The target was the eukaryotic ribosomal protein uS8, a component of the small ribosomal subunit. Its binding site was a largely hydrophobic stretch of strands and loops, bordered by helices and polar side chains.

Target sequence: MVRMNVLADALKSINNAEKRGKRQVLIRPCSKVIVRFLTVMMKHGYIGEFEIIDDHRAGKIVVNLTGRLNKMCGVISPRFDVQLKDLEKWQNNLLPSRQFGFIVLTTSAGIMDHEEARRKHTGGKILGFFF

Starting design, a 93-residue minibinder: ESRLRRAYRRARRDLLREAREYAAEEGVDVDSDDEEIVARALGGVDSGAAALLAFALTPLEVMMERGDDNDEDVAQLERAHRSALRMLREARQ

Here is the predicted structure of the unmutated complex.
């Protein structure tokens, strides 16, 4: 009913567009959190480039889809605190391989994937995932 | 119905039941099978366990959706199920 999470809506739109075989998806509104999440996905090649359109309102984002996202991106809500040690244990025991997608964290140093967080020795809150 | 889907439903049911039981021991009754509601309720008791629950449910669903209905893929999902349940029970103690 009430839309409390524009990030969750944006990721749902991407999931739906990929399921339907679309090559692009329009996201409204643009927000810093959405842009940073998409940046992590793009760096790993799960989506193509995206363009931010200033419509002098809340903004829009046009995302190019590569078909490499297996329809599984999403937000984990609420944002639970996690330590890197625990996350590594969970990955080793629960994922079929270490290349089975990415967990996105929000940390004091910004939004990043779990591999970057490990390199920077920082924990944070789980924000979402893409596979 | 495929074996992967049955295995997934079993794993989801067991993990959510374990989470609800843990919450109930700490005085929080959860009357729902919704993943977010259960995780949120458990988060008020043990945020680490809630994070584990939320994390574990995702790869299980992906294995069910992306896997082939064969012995190897079913075994992989079942191993993840057992590992997730074990870790959640360990947090509960």
């Amino acid at each position: 009913m009430v839309r409390m999470n524009v990030l969750a809506d944006a990721l749902k739109s991407i999931n739906n567009a990929e399921k339907r075989g679309k090559r692009q998806v329009l996201i409204r509104p643009c927000s810093k959190v959405i842009v940073r999440f998409l940046t992590v996905m793009m760096k790993h090649g799960y989506i193509g480039e995206f363009e931010i359109i200033d419509d002098h309102r809340a903004g829009k984002i046009v995302v190019n889809l590569t078909g490499r996202l297996n329809k599984m991106c999403g937000v984990i809500s609420p944002r639970f605190d996690v330590q890197l040690k625990d996350l590594e244990k969970w990955q080793n025991n629960l994922l079929p391989s270490r290349q089975f997608g990415f967990i996105v964290l929000t940390t004091s140093a910004g939004i990043m994937d779990h591999e970057e967080a490990r390199r920077k020795h920082t924990g944070g809150k789980i924000l979402g995932f893409f596979f | 119905e495929s074996r992967l889907r049955r295995a997934y439903r079993r794993a989801r049911r067991d993990l959510l039941r374990e989470a609800r039981e843990y919450a109930a021991e700490e005085g929080v009754d959860v009357d729902s099978d919704d993943e977010e509601i259960v995780a949120r309720a458990l988060g008020g008791v043990d945020s680490g366990a809630a994070a584990l629950l939320a994390f574990a449910l995702t790869p299980l669903e992906v294995m069910m959706e992306r896997g082939d209905d064969n012995d190897e893929d079913v075994a992989q999902l079942e191993r993840a199920h057992r590992s997730a349940l074990r870790m959640l029970r360990e947090a509960r103690q």

The starting binder laid its third helix across the target's Phe80, Trp90, Leu94, Leu95, Phe129 and Met72, while its fourth helix met the target's Asn93 and Pro96. All structures and binding effects described here were computed, not measured. Each candidate was made from the running best and compared with it.

## Candidate 1: positions 52 and 66

Glutamine in place of Leu52, with lysine in place of Arg66, was predicted to be severely damaging. In the third helix, Leu52 had rested on the target's Trp90, and Arg66 on its Asn70. The candidate could not be docked reliably. Putting a polar amide against an aromatic ring may have cost hydrophobic contact, but either change could have contributed.

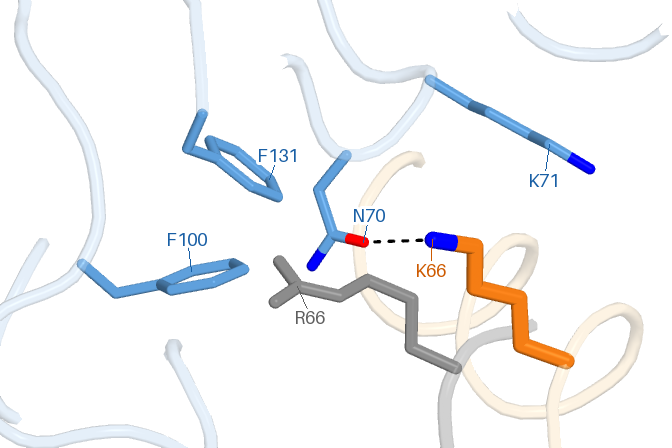
Lysine in place of Arg66 near the target's Asn70 and Lys71, with the old side chain gray, the new one orange and target residues blue. Throughout, dashed lines are the polar contacts of just the one model drawn; the discussion ignores those that don't recur across predictions.

## Candidate 2: positions 62 and 87

Predicted binding fell sharply with alanine in place of Val62 and arginine in place of Met87. Val62 had touched the target's Met72, Phe100 and Phe131, while Met87, in the fourth helix, lay against its Lys89, Asn93 and Leu94. No dependable binding mode emerged. Alanine probably left a gap, and arginine may have been repelled by Lys89.

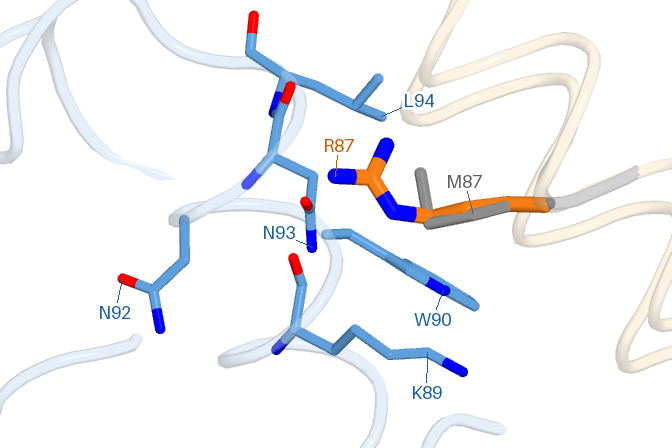
Arginine in place of Met87, overlaid on the earlier pose beside the target's Lys89, Asn93 and Leu94.

## Candidate 3: positions 73 and 83

Tryptophan in place of Asp73 and asparagine in place of Ser83 together improved predicted binding. Both sat in the fourth helix. Asp73 had lacked a stable partner, whereas the broad tryptophan ring reached the target's Asn70, Met72 and Pro96. Asn83 kept serine's contact with the target's Asn93 and added a hydrogen bond to its backbone. Either gain could have helped, and this became the running best.

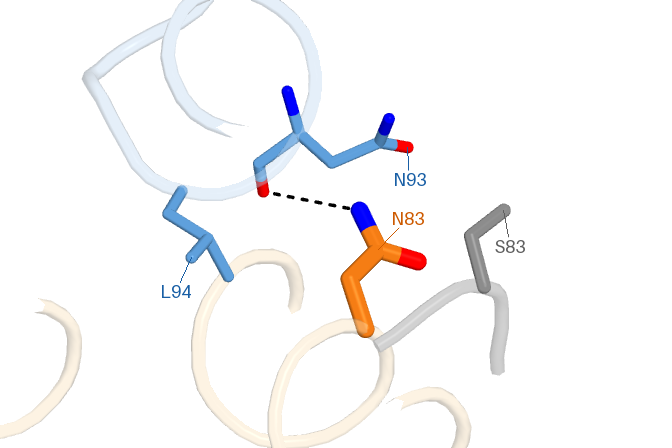
Asparagine in place of Ser83, with the target's Asn93 and Leu94.

## Candidate 4: position 66

On its own, lysine in place of Arg66 was predicted to be damaging. In the running best, the arginine lay along the target's Asn15, Glu18, Lys19 and Met72 and hydrogen-bonded to the backbone of its Lys71. Lysine touched only the target's Asn70. Since the charge was conserved, the difference probably lay in side-chain shape or hydrogen bonding.

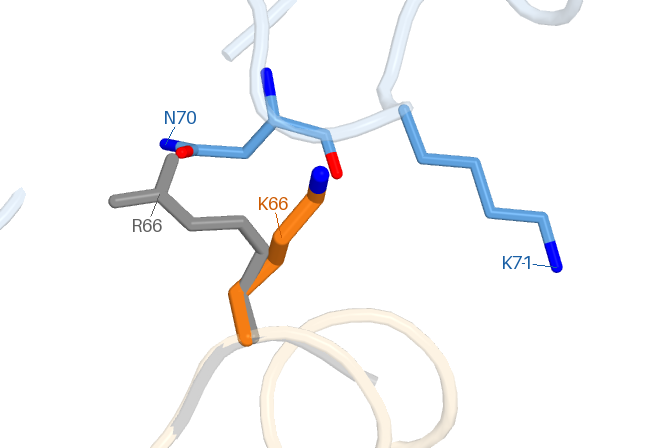
Lysine in place of Arg66 near the target's Asn70 and Lys71, with the old binder overlaid on the new pose.

## Candidate 5: positions 39 and 55

Leucine in place of Ala39, combined with methionine in place of Phe55, reduced predicted binding. Position 39, in the second helix, still met the target's Phe80. Phe55, in the third, had nestled among the target's Ile76, Trp90, Leu94, Leu95, Ile103, Ile126 and Phe129. Methionine kept most of these but lost Ile103, suggesting that a flexible chain filled the pocket less well than a ring.

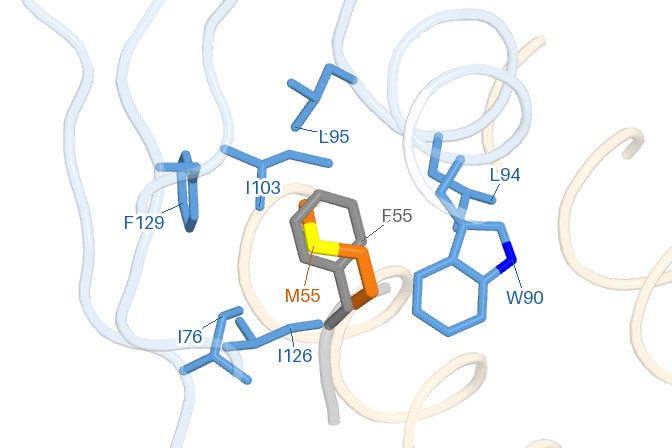
Methionine in place of Phe55, among the target's Ile76, Trp90, Leu94, Leu95, Ile103, Ile126 and Phe129.

## Candidate 6: positions 39 and 77

Isoleucine in place of Ala39, with phenylalanine in place of Leu77, was predicted to be advantageous. Isoleucine offered more hydrophobic surface to the same partner, the target's Phe80. Position 77, in the fourth helix, had no lasting target contact before or after, so any effect was probably indirect. Elsewhere, the binder's Trp73 and Arg86 gained hydrogen bonds to the target's Asn70 and Asn93, respectively. Both changes were carried forward.

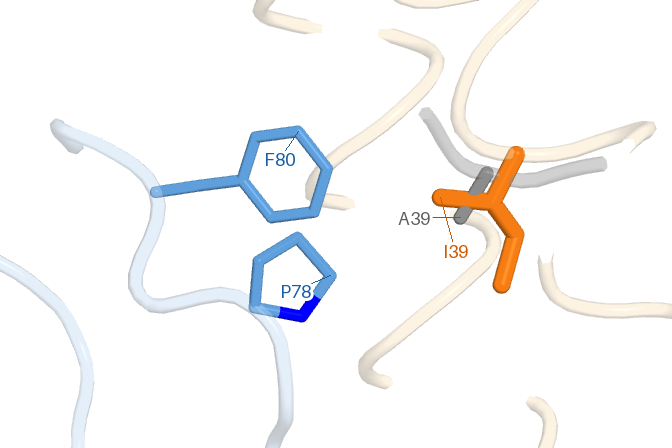
Isoleucine in place of Ala39, with the target's Pro78 and Phe80.

## Candidate 7: positions 55 and 83

A large drop in predicted binding followed tyrosine in place of Phe55 and leucine in place of Asn83. The complex had no trustworthy pose. Tyrosine would have brought a hydroxyl into the hydrophobic pocket around the target's Ile103 and Ile126, and leucine could not supply a side-chain hydrogen bond to the target's Asn93. Either could explain the loss.

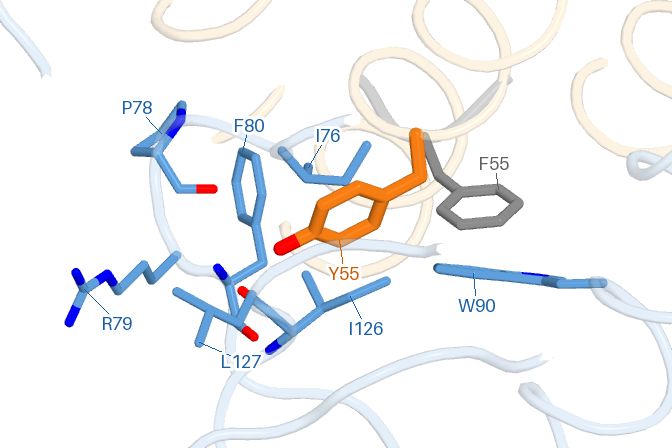
Tyrosine in place of Phe55, overlaid on the earlier pose near the target's Ile76, Phe80, Trp90 and Ile126.

## Candidate 8: positions 66 and 84

Phenylalanine in place of both Arg66 and Ala84 was predicted to be damaging. Phe66 stayed against the target's Asn15 and Met72 but lost arginine's hydrogen bond to its Asn16. In the fourth helix, Ala84 had only grazed the target's Leu94, while Phe84 pressed on Leu94 and Trp90. The binder's Phe55 meanwhile lost the target's Leu95, Ile126 and Phe129, so the added bulk may have unseated it.

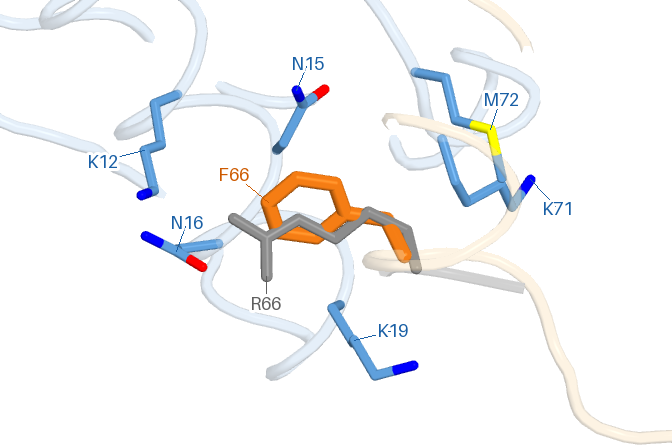
Phenylalanine in place of Arg66, with the target's Asn15, Asn16, Lys19 and Met72.

## Candidate 9: positions 67 and 72

With tryptophan in place of Gly67 and glutamine in place of Glu72, predicted binding was greatly reduced. Gly67, in a loop, had scarcely reached the target's Met72, whereas tryptophan lay on Met72 and Pro96. Neutral glutamine, however, lost the salt bridge from the fourth helix to the target's Arg98. That loss, or strain from replacing a flexible glycine, may have outweighed the new packing.

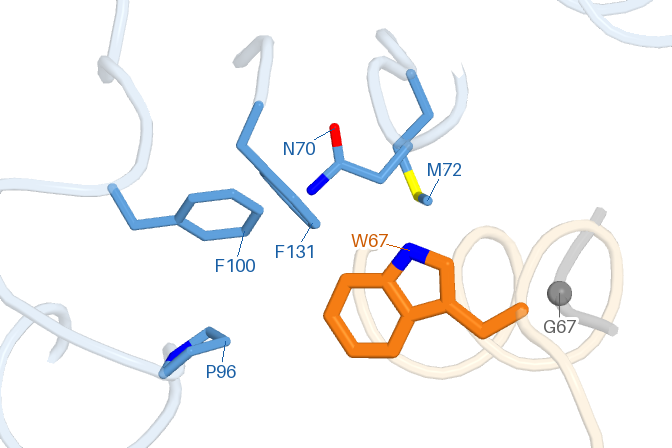
Tryptophan in place of Gly67, with the target's Asn70, Met72 and Pro96.

## Candidate 10: positions 56 and 72

Methionine in place of Ala56, together with lysine in place of Glu72, was predicted to be highly damaging. Met56, in the third helix, found no partner beyond the target's Leu94, which alanine had already touched. Lys72 gave up the salt bridge and brought a like charge near the target's Arg98. As with glutamine, the missing acid was a plausible cause, though it was not tested alone.

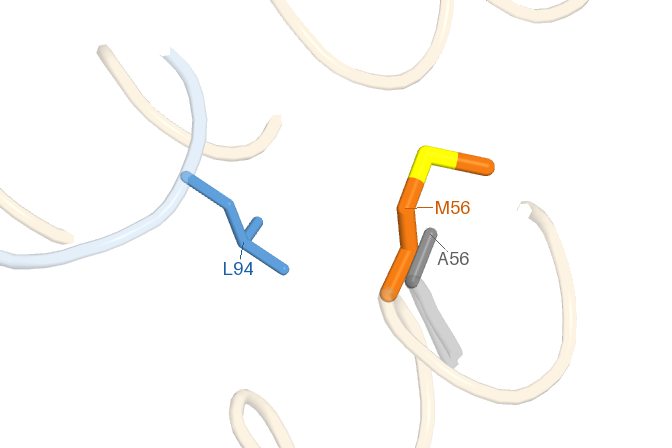
Methionine in place of Ala56, beside the target's Leu94.

## Candidate 11: positions 62 and 76

Serine in place of Val62 and phenylalanine in place of Gln76 strongly reduced predicted binding. The small, polar serine kept only a glancing contact with the target's Met72. In the fourth helix, Gln76 had touched the target's Pro96 and hydrogen-bonded to the side chain and backbone of its Ser97. Phenylalanine spread over the target's Leu94, Leu95 and Pro96 but could not replace those bonds.

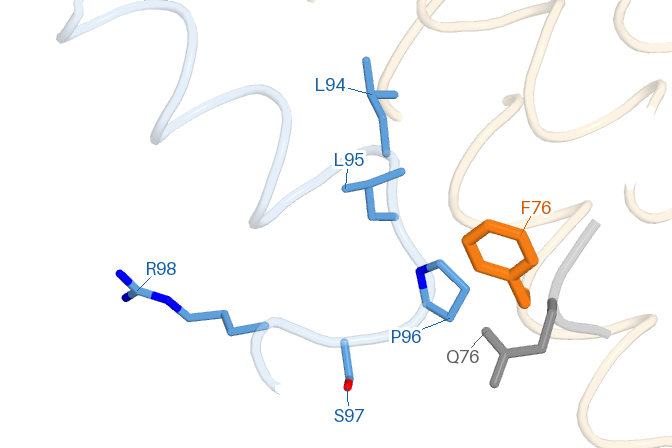
Phenylalanine in place of Gln76, along the target's loop region from Leu94 to Arg98.

## Candidate 12: positions 47 and 50

Asparagine in place of Ser47, with valine in place of Ala50, was predicted to be very damaging. Early in the third helix, Ser47 had brushed the target's Phe80 and Ala50 had sat against it. The candidate's placement was uncertain. Larger side chains may have crowded the ring, and both replacements also favor helices less than the originals.

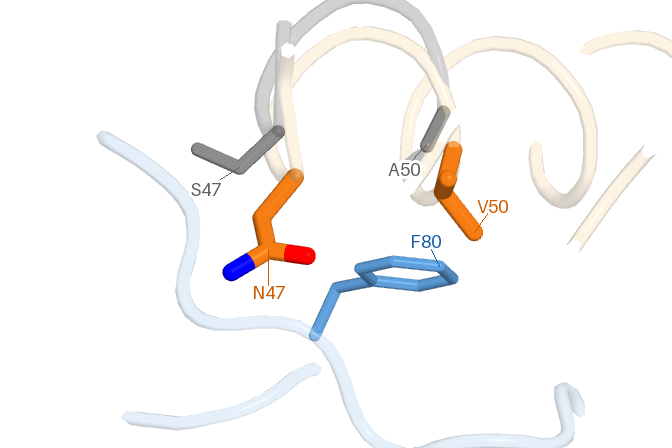
Asparagine in place of Ser47 and valine in place of Ala50, overlaid on the earlier pose beside the target's Phe80.

## Candidate 13: position 66

Predicted binding improved with asparagine in place of Arg66. Asparagine kept the contacts with the target's Asn15 and Met72 but lost the hydrogen bond to its Asn16, so the contacts did not explain the gain. A short, neutral side chain may have suited a patch near the target's lysines. This became the running best.

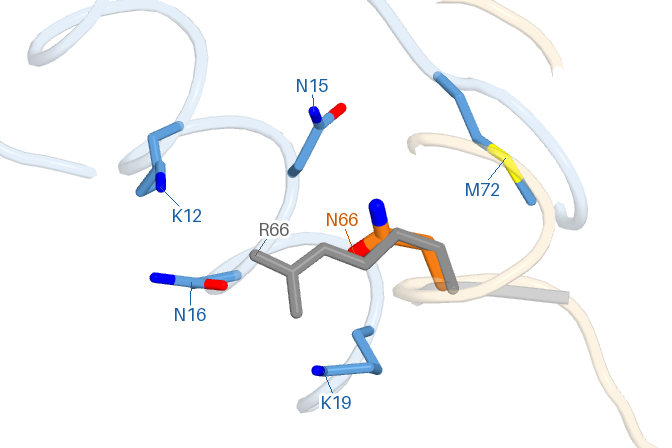
Asparagine in place of Arg66, with the target's Lys12, Asn15, Asn16, Lys19 and Met72.

## Candidate 14: positions 58 and 59

The pairing of valine in place of Thr58 and phenylalanine in place of Pro59 was predicted to be damaging. Both third-helix positions kept their partners, with Val58 adding the target's Gly74 and Phe59 its Leu94 and Phe131. However, the binder's Phe55, Ala56 and Met63 lost the target's Leu95, Leu94 and Pro96, respectively. Replacing a compact proline with a bulky ring may have shifted the helix.

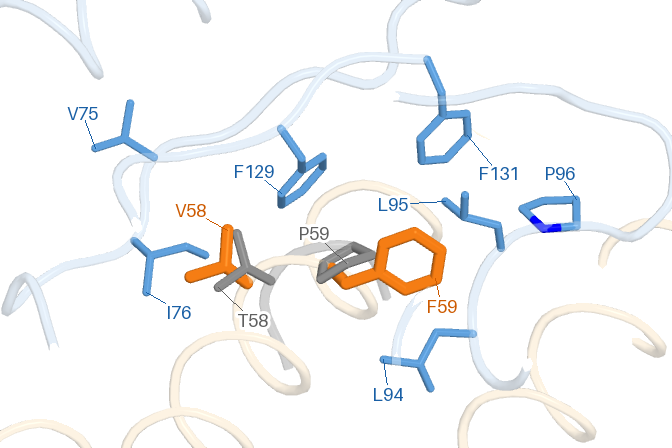
Valine in place of Thr58 and phenylalanine in place of Pro59, with the target's Ile76, Leu94, Leu95, Phe129 and Phe131.

## Candidate 15: positions 62 and 86

Predicted binding was reduced by isoleucine in place of Val62 and histidine in place of Arg86. Isoleucine met the target's Met72 and Phe129, just as valine had. The shorter histidine lost the hydrogen bond from the fourth helix to the target's Asn93. This was the more visible cost, although a poorer fit of isoleucine could not be excluded.

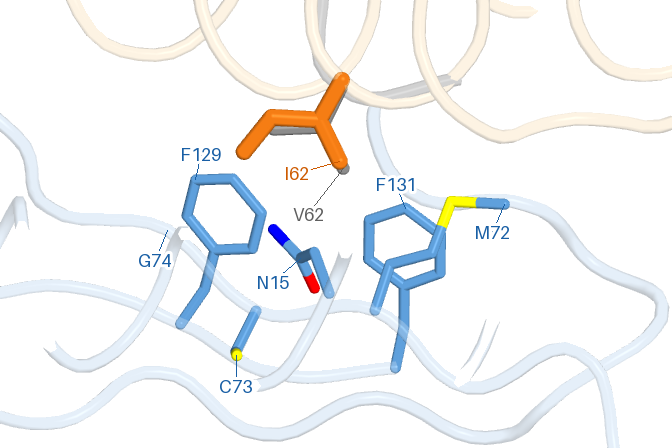
Isoleucine in place of Val62, with the target's Met72, Phe129 and Phe131.

## Candidate 16: position 39

Valine in place of Ile39 was predicted to be tolerated, leaving binding essentially unchanged. Both branched side chains lay against the target's Phe80, so isoleucine's extra carbon apparently added little. The running best kept isoleucine.

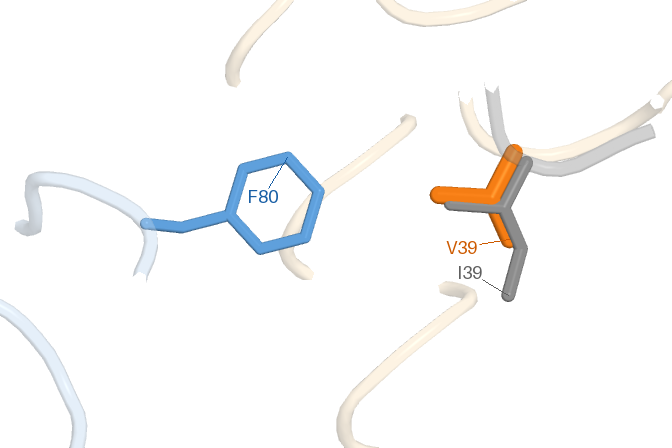
Valine in place of Ile39, beside the target's Phe80.

## Candidate 17: position 83

Proline in place of Asn83 reduced predicted binding. It still touched the target's Asn93 but could not donate a hydrogen bond to that residue's backbone. Proline may also have distorted the fourth helix, since the binder's Trp73 lost the target's Pro96 and Phe131.

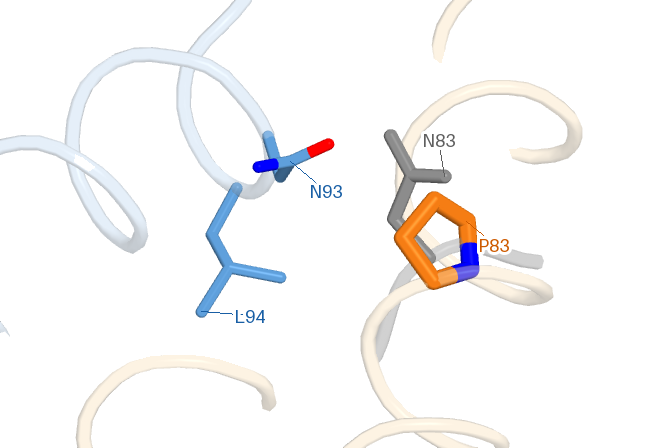
Proline in place of Asn83, with the target's Asn93 and Leu94.

## Candidate 18: positions 55 and 79

Glutamate in place of Phe55, with lysine in place of Arg79, was predicted to be severely damaging. No credible pose was found. Glutamate would have buried a charge in the target's hydrophobic pocket. Lysine may also have failed to reproduce the hydrogen bonds that Arg79, in the fourth helix, made to the backbone of the target's Asn92 and Leu95.

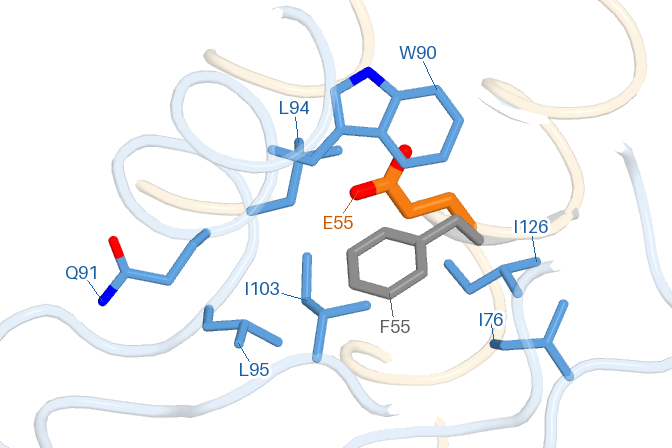
Glutamate in place of Phe55, overlaid on the earlier pose among the target's Ile76, Trp90, Leu94, Leu95, Ile103 and Ile126.

## The final design and what the target favored

The overall best was candidate 13, carrying Ile39, Asn66, Trp73, Phe77 and Asn83. Its predicted binding was greatly improved over the start, and its interface was modelled with confidence.

Final sequence: ESRLRRAYRRARRDLLREAREYAAEEGVDVDSDDEEIVIRALGGVDSGAAALLAFALTPLEVMMENGDDNDEWVAQFERAHRNALRMLREARQ

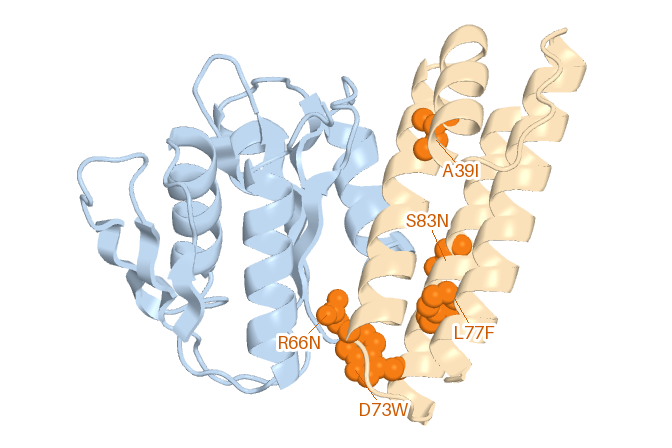
The whole final complex, with the target pale blue, the binder pale orange and side chains that differ from the start as orange spheres.

The predictions favored a hydrophobic third helix built around Phe55, seated in the pocket lined by the target's Ile76, Trp90, Leu95, Ile103 and Ile126. They also favored keeping the binder's Leu52 on the target's Trp90, and compact Thr58, Pro59 and Val62 near its Phe129. Around the target's Phe80, the better designs had small residues at binder positions 47 and 50, with isoleucine or valine at 39. Asparagine was the preferred residue tried at binder position 66.

On the fourth helix, the predictions favored Trp73 across the target's Met72 and Pro96, supported by polar partners: Glu72 for the target's Arg98, Gln76 for its Ser97, Arg79 for the backbone of its Asn92 and Leu95, and Asn83 and Arg86 for its Asn93.

Most changes came in pairs, which left individual contributions uncertain. Overall, the predictions argued against polar or charged groups at binder position 55, lysine at 66, proline at 83, loss of the acid at 72, and added bulk that came at the expense of existing packing or hydrogen bonds.